Designing a nanobody against a bacterial ABM domain

The surface this nanobody covers on its target, a bacterial ABM domain-containing protein, is made of a helical stretch, a loop and a β-strand. The helical part mixes arginines with leucines and glycines, while the strand offers backbone groups for hydrogen bonding. Every structure and binding effect described here is predicted from computer models, and none is measured.

The target sequence: MFTVLATLKLQPGKEEEAEAVLQELAARVEAEEPGTLAYIFHRVQNEPTRIVVFEVYRDEGAFDAHRRGVLREFLGRLGPLLDSGSTKIEVLERIAGFQRS

The starting nanobody: QVQLVESGGGLVQPGGSLRLSCAASGSTGNFYFQGWYRQAPGKQRELVAHIFIDGDIDYADSVKGRFTISRDNAKNTVYLQMNSLKPEDTAVYYCNELDIGRDPVNRGIMEMHFSWGQGTQVTVSS

Residues are numbered sequentially along each chain, without an antibody numbering scheme. Every substitution is in the nanobody, and each candidate is built on, and compared with, the best design so far.

1. Phe114 to Ile changes a CDR3 residue that rests against the target's Gly79 and Leu82 and shares a backbone hydrogen bond with Gly85. The substitution is predicted to be damaging. Isoleucine only grazes this patch and the backbone bond disappears, probably because a short, branched side chain cannot cover the surface as the ring does.

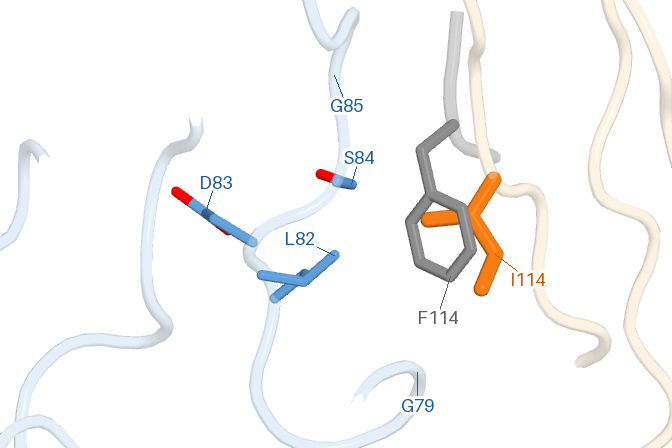
Phe114 to Ile near Gly79, Leu82 and Gly85, with the old side chain in gray, the new one in orange and target residues in blue. These views use one predicted model apiece and draw its polar contacts as dashes; some don't hold up in repeat predictions, and the text doesn't count them.

2. Asp54 to Ser and Asp56 to His alter CDR2, where the aspartates form salt bridges with the target's Arg68 and Arg72, respectively. This candidate is expected to be a much weaker binder. The model cannot place it on the target with confidence. Removing negative charge opposite the arginines is a plausible cause, though the two substitutions cannot be separated.

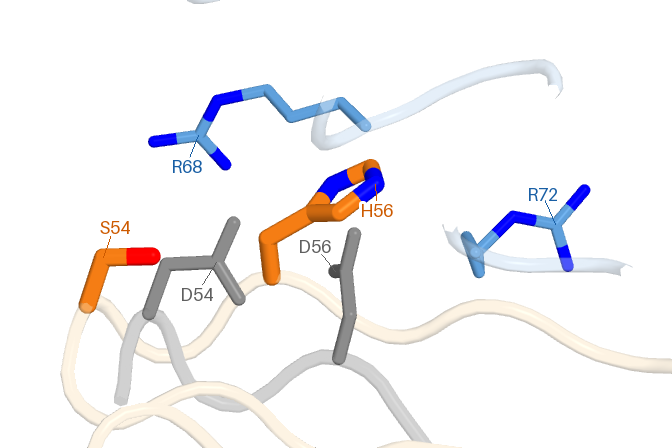
Asp54 to Ser and Asp56 to His, with target residues Arg68 and Arg72.

3. Ser115 to Gln lengthens a CDR3 side chain that only brushes the target's Ser84. The change is predicted to be advantageous, and this becomes the best design so far. Glutamine makes the same faint contact, so the contacts do not explain the gain.

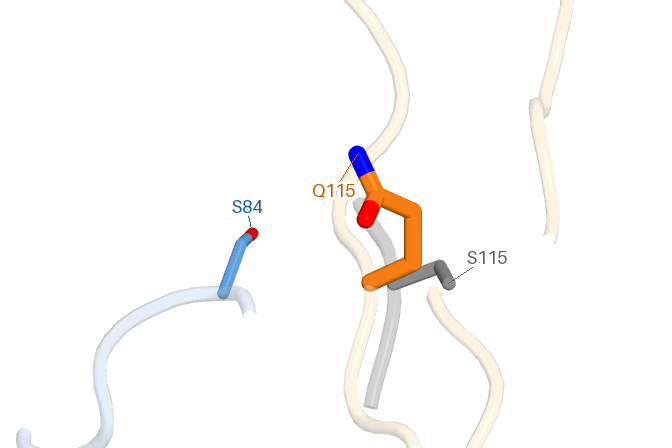
Ser115 to Gln beside the target's Ser84.

4. Met112 to Leu affects a CDR3 residue that pairs its backbone with the target's Thr87 and leans on Ile89. The candidate is predicted to bind far more weakly. Leucine keeps the backbone bond and touches Thr87 and Ile89, but the neighboring His113 loses its hydrogen bond to the target's Ser86. Branching may nudge the loop out of position here.

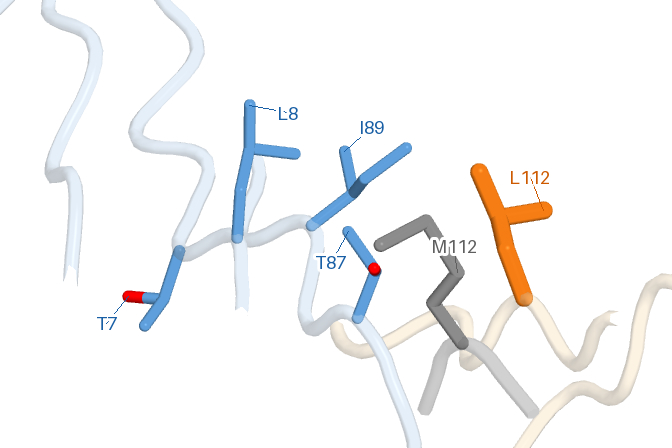
Met112 to Leu, with the target's Thr7, Leu8, Thr87 and Ile89.

5. Ile100 to Phe and Glu111 to Tyr replace CDR3 residues that lightly touch the target's Arg67 and Thr87, respectively. The pair is predicted to be tolerated, with no clear gain, and is not kept. Phe100 settles against Arg67, Leu71 and Ile89, while Tyr111 stays peripheral. Losses elsewhere may offset the new packing: the nanobody's Tyr32 slips off Arg67, and its His50 off Leu75.

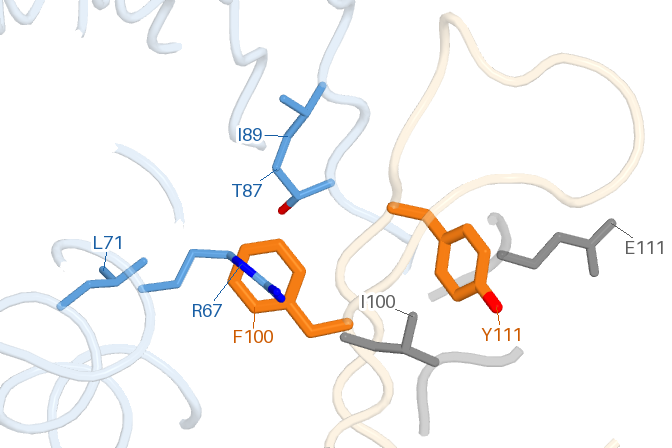
Ile100 to Phe and Glu111 to Tyr near Arg67, Leu71, Thr87 and Ile89, with the old binder laid onto the new pose.

6. His113 to Tyr swaps a CDR3 side chain that lies against the target's Ser86 and hydrogen bonds to it. A weaker binder is expected. Tyrosine merely skims Gly85 and Thr87, and the nanobody's Ile109 loses contact with Lys88. The larger ring seems to fit poorly beside this small, polar loop.

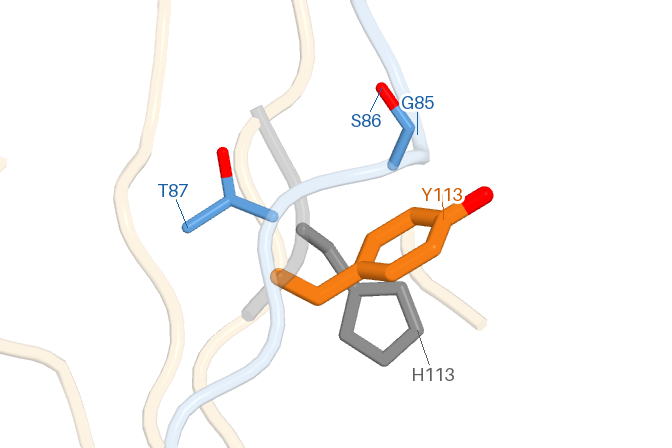
His113 to Tyr, with the target's Gly85, Ser86 and Thr87.

7. Phe31 to Leu changes a CDR1 residue with no steady target contact, and His113 to Lys replaces the partner of the target's Ser86. Together they are predicted to be very damaging. Neither new residue holds on to the target, and the nanobody's Tyr37, His50 and Phe52 lose interactions with Leu75. Some contacts form elsewhere, but they apparently cannot make up for the looser grip on Ser86 and Leu75.

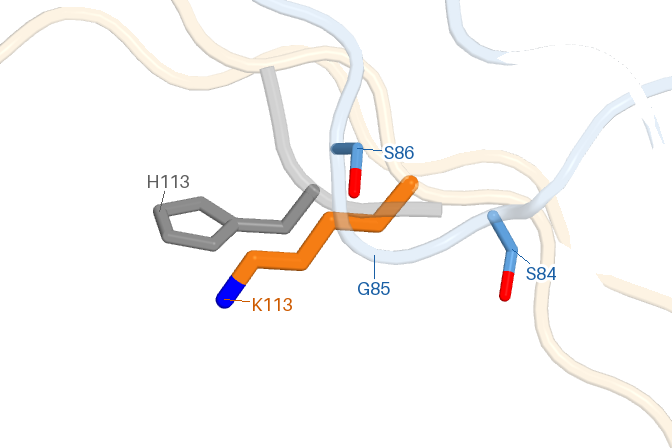
His113 to Lys near the target's Ser84, Gly85 and Ser86.

8. Phe33 to Gly removes a CDR1 ring that sits on the target's Leu75, while Ile100 to Phe enlarges the residue that grazes Arg67. This candidate is predicted to bind more tightly, and both substitutions are carried forward. Gly33 makes no steady contact, but Phe100 lies against Arg67, Leu71 and Ile89 and hydrogen bonds to Arg67 through its backbone. The nanobody's Tyr32 and Asp54 gain polar contacts with Arg72. Since Phe100 brought no net gain in candidate 5, removing one ring may make room for the other, although neither change is tested alone.

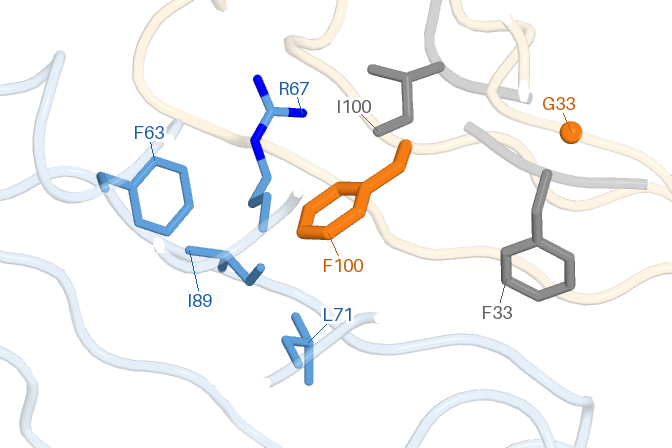
Phe33 to Gly and Ile100 to Phe, with the target's Phe63, Arg67, Leu71 and Ile89 and the old binder laid onto the new pose.

9. Leu98 to Tyr and Gly108 to Ala both fall in CDR3, where Leu98 touches the target's Leu75 and Gly108 pairs its backbone with Val91. The result is expected to be a much weaker binder. Tyr98 keeps the Leu75 contact and adds a hydrogen bond to its backbone, but Ala108 loses the pairing with Val91, and Phe100 leaves Leu71. Glycine may allow a backbone shape that alanine resists, or the bulkier tyrosine may displace its neighbors.

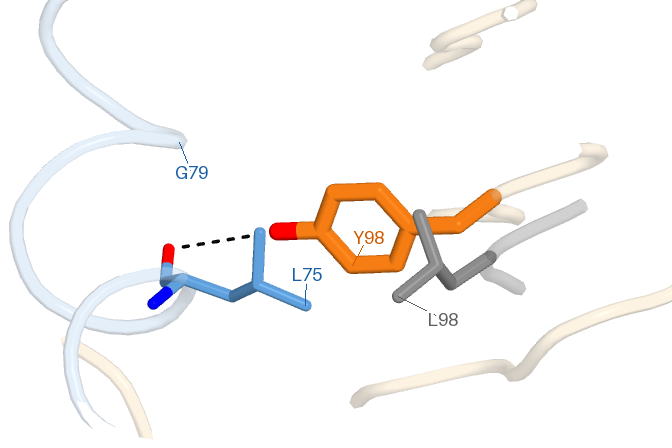
Leu98 to Tyr beside the target's Leu75 and Gly79.

10. Asp54 to Tyr replaces a residue now salt-bridged to the target's Arg72, and Phe100 to Leu replaces the ring against Arg67, Leu71 and Ile89. The combination is predicted to be severely damaging. Tyr54 rests on Arg68 without a salt bridge, and Leu100 hardly reaches Arg67 and Ile89. The nanobody's Asp58 takes up Arg72, but its Arg102 loses a salt bridge to Glu60. Lost charge and lost packing could both contribute.

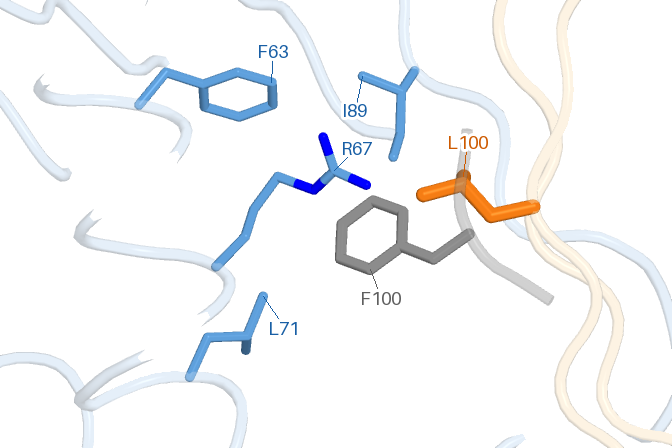
Phe100 to Leu, with the target's Phe63, Arg67, Leu71 and Ile89.

11. Phe52 to His and Asp58 to Asn modify CDR2, where Phe52 lies against the target's Arg72 and Asp58 currently has no steady contact. Binding is predicted to be far weaker. No reliable pose emerges, so any explanation is tentative. A smaller, more polar ring and one less negative charge may make a poorer setting for the arginine.

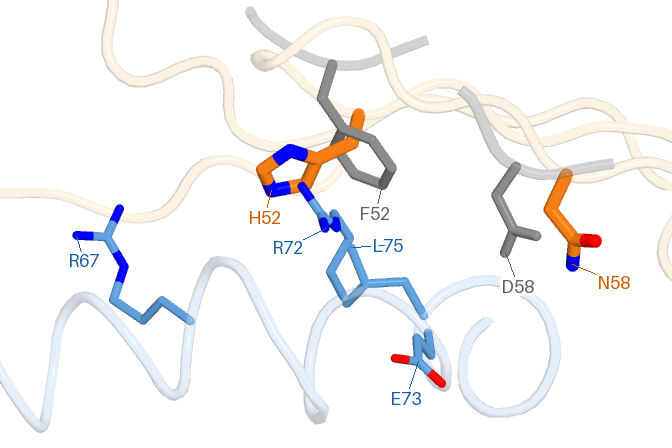
Phe52 to His and Asp58 to Asn, with the target's Arg67, Arg72, Glu73 and Leu75.

12. Phe31 to Leu, at a position without steady target contact, comes with Met110 to Tyr in CDR3. Met110 touches the target's Phe63, Ile89 and Val91 and pairs its backbone with Ile89. A stronger binder is expected, and this becomes the best design so far. Tyr110 preserves those interactions and adds a hydrogen bond to Glu60. A ring tipped with a hydroxyl plausibly suits a hydrophobic patch with an acidic rim. Leu31 still has no steady contact, but a contribution from it cannot be excluded.

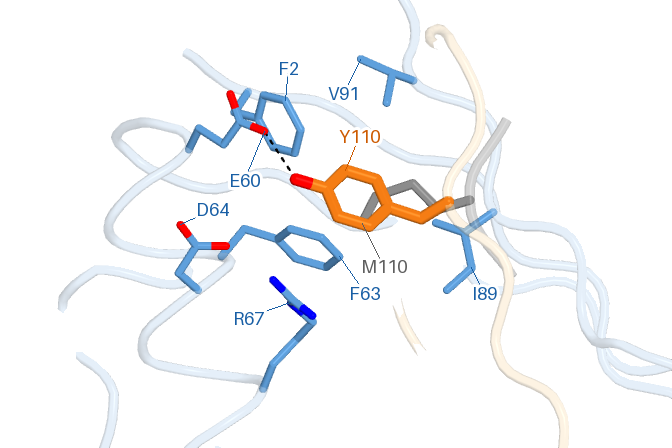
Met110 to Tyr among the target's Glu60, Phe63, Ile89 and Val91.

13. Asn30 to Gly changes a CDR1 residue with no steady target contact, and Met112 to Leu changes the one that rests on and pairs with the target's Thr87. The candidate is predicted to bind much more weakly. Leu112 retains the backbone bond but not the packing, and Gly30 stays clear of the target. His113 loses a hydrogen bond to the backbone of Ser84, and Tyr32 loses its bond to Arg72, which suggests a shift across the interface.

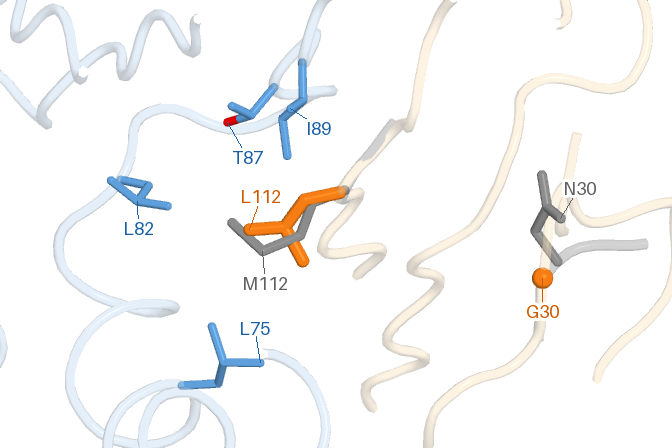
Asn30 to Gly and Met112 to Leu, with the target's Leu75, Leu82, Thr87 and Ile89.

14. Glu111 to Tyr, by itself, replaces a side chain that skims the target's Ser86 and Thr87. It is predicted to be tolerated, leaving the best design so far unchanged. Tyrosine lies against Lys88 to no clear benefit. Side chains alternate direction along a strand, so this one probably faces away from the main packing surface.

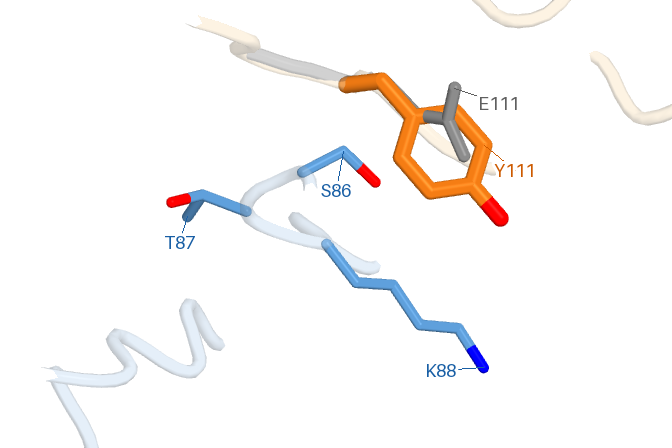
Glu111 to Tyr beside the target's Ser86, Thr87 and Lys88.

15. Gly108 to Leu adds a side chain at the backbone pairing with the target's Val91, and Phe114 to Trp enlarges the ring against Leu75, Gly79 and Leu82. This pair is predicted to be highly damaging. Trp114 keeps those partners, though the nanobody's Trp116 comes off Pro80. Leu108 loses the Val91 bond, just as alanine did. That repetition suggests the pairing prefers glycine, but the tryptophan may share the blame.

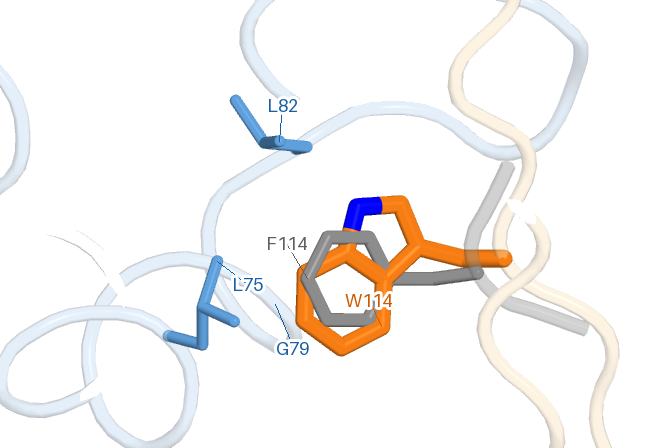
Phe114 to Trp against the target's Leu75, Gly79 and Leu82.

16. Met112 to Leu is made alone in the current design, where methionine touches the target's Thr87 and pairs with its backbone. The candidate is expected to be a weaker binder. Only the backbone bond survives at this position, while the nanobody's Leu98 leaves Leu75, His113 loses its bond to Ser84, and Trp116 leaves Pro80. Flexible methionine seems to accommodate these neighbors better than leucine does.

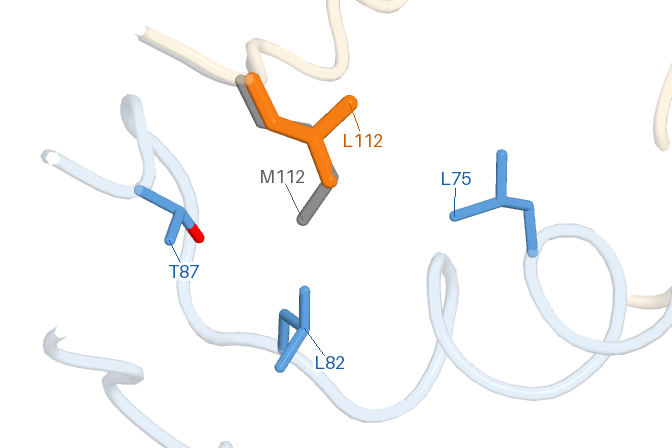
Met112 to Leu, with the target's Leu75, Leu82 and Thr87.

17. Tyr32 to Val removes a CDR1 side chain that hydrogen bonds to the target's Arg72 and the backbone of Arg67, while Met112 to Tyr puts a ring at the Thr87 contact. The candidate is predicted to bind far more weakly. Val32 has no steady contact. Tyr112 keeps its backbone bond and reaches Leu71 and Ile89, but Phe100 loses both of those residues and its bond to Arg67. The two rings may be competing for one site, on top of the loss of Tyr32.

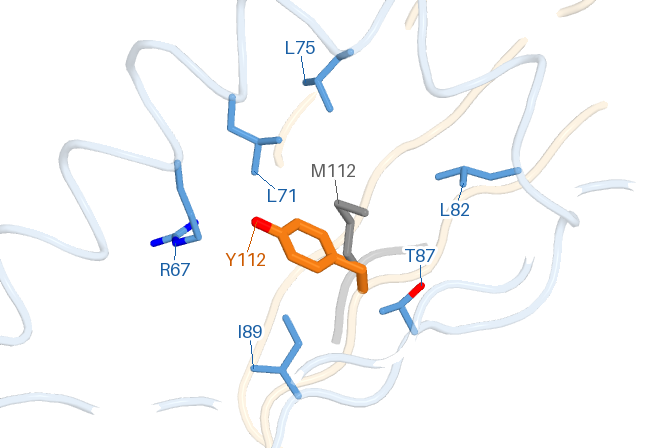
Met112 to Tyr, with the target's Arg67, Leu71, Thr87 and Ile89.

18. Leu98 to Ala shortens the residue on the target's Leu75, and Met112 to Leu alters the one on Thr87. A much weaker binder is expected. The model finds no convincing placement. Leu112 alone was already unfavorable, and trimming Leu98 may add a gap over Leu75.

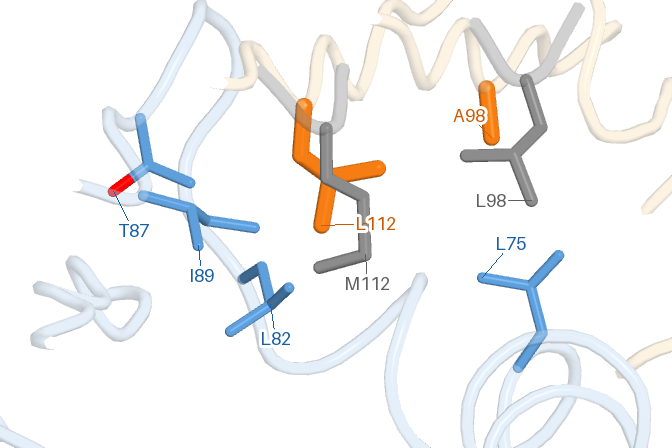
Leu98 to Ala and Met112 to Leu near the target's Leu75, Leu82, Thr87 and Ile89.

19. Met112 to Leu, at the Thr87 contact, is combined with His113 to Lys, where histidine touches the target's Ser86 and bonds to the backbone of Ser84. The pair is predicted to be tolerated, with no clear change, and is not adopted. Leu112 keeps its backbone bond, and Lys113 lies against Ser86 without the bond to Ser84. Lysine appears to offset the cost of leucine here, although the contacts do not show how. Set beside candidate 7, this suggests that its effect depends on the surrounding sequence.

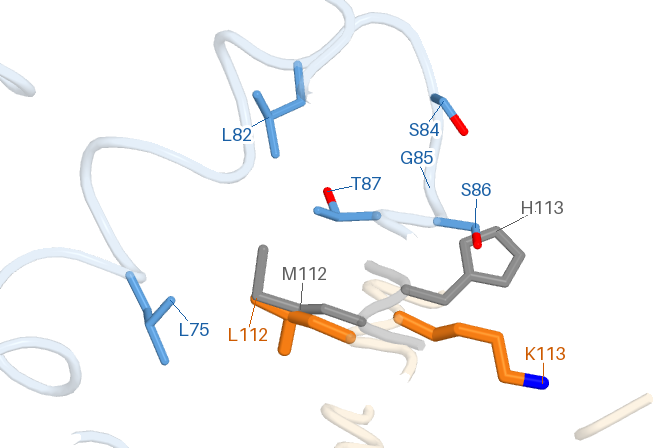
Met112 to Leu and His113 to Lys, with the target's Ser84, Gly85, Ser86 and Thr87.

The best design overall is candidate 12, which carries Phe31 to Leu, Phe33 to Gly, Ile100 to Phe, Met110 to Tyr and Ser115 to Gln. It is predicted to bind far more tightly than the starting nanobody, and its interface is modelled with confidence.

The final sequence: QVQLVESGGGLVQPGGSLRLSCAASGSTGNLYGQGWYRQAPGKQRELVAHIFIDGDIDYADSVKGRFTISRDNAKNTVYLQMNSLKPEDTAVYYCNELDFGRDPVNRGIYEMHFQWGQGTQVTVSS

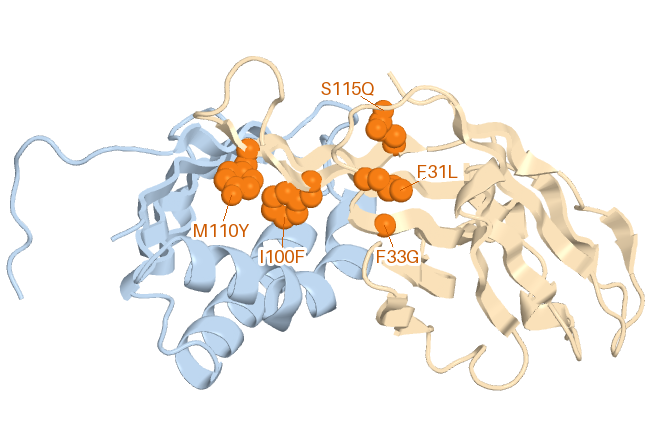
The final complex, with the target in pale blue, the nanobody in pale orange and the side chains that differ from the start as orange spheres.

The predictions favor a binder whose CDR3 pairs with the target's strand, with the backbones of Gly108, Tyr110 and Met112 meeting Val91, Ile89 and Thr87. They favor aromatic rings on the nearby hydrophobic patches: Phe100 against Arg67, Leu71 and Ile89 (gained together with Gly33), Tyr110 over Phe63 and Val91 with a hydrogen bond to Glu60, and Phe114 over Leu75, Gly79 and Leu82. Leu98 adds nonpolar cover for Leu75. Around the target's Arg72, they favor the acidic Asp54 and Asp56, the ring of Phe52 and a hydrogen bond from Tyr32. His113 suits the serine-rich loop, Gln115 helps for reasons the contacts leave open, and position 111 accepts either glutamate or tyrosine.

The modelled results argue against removing CDR2's negative charges, adding a side chain at position 108, or exchanging the rings at 100 and 114 for smaller aliphatic residues, though much of that evidence comes from paired substitutions. They also discourage tyrosine at 113 and replacing Met112, where leucine breaks even only alongside Lys113. Above all, they favor new contacts that leave the strand pairing and the neighboring packing intact.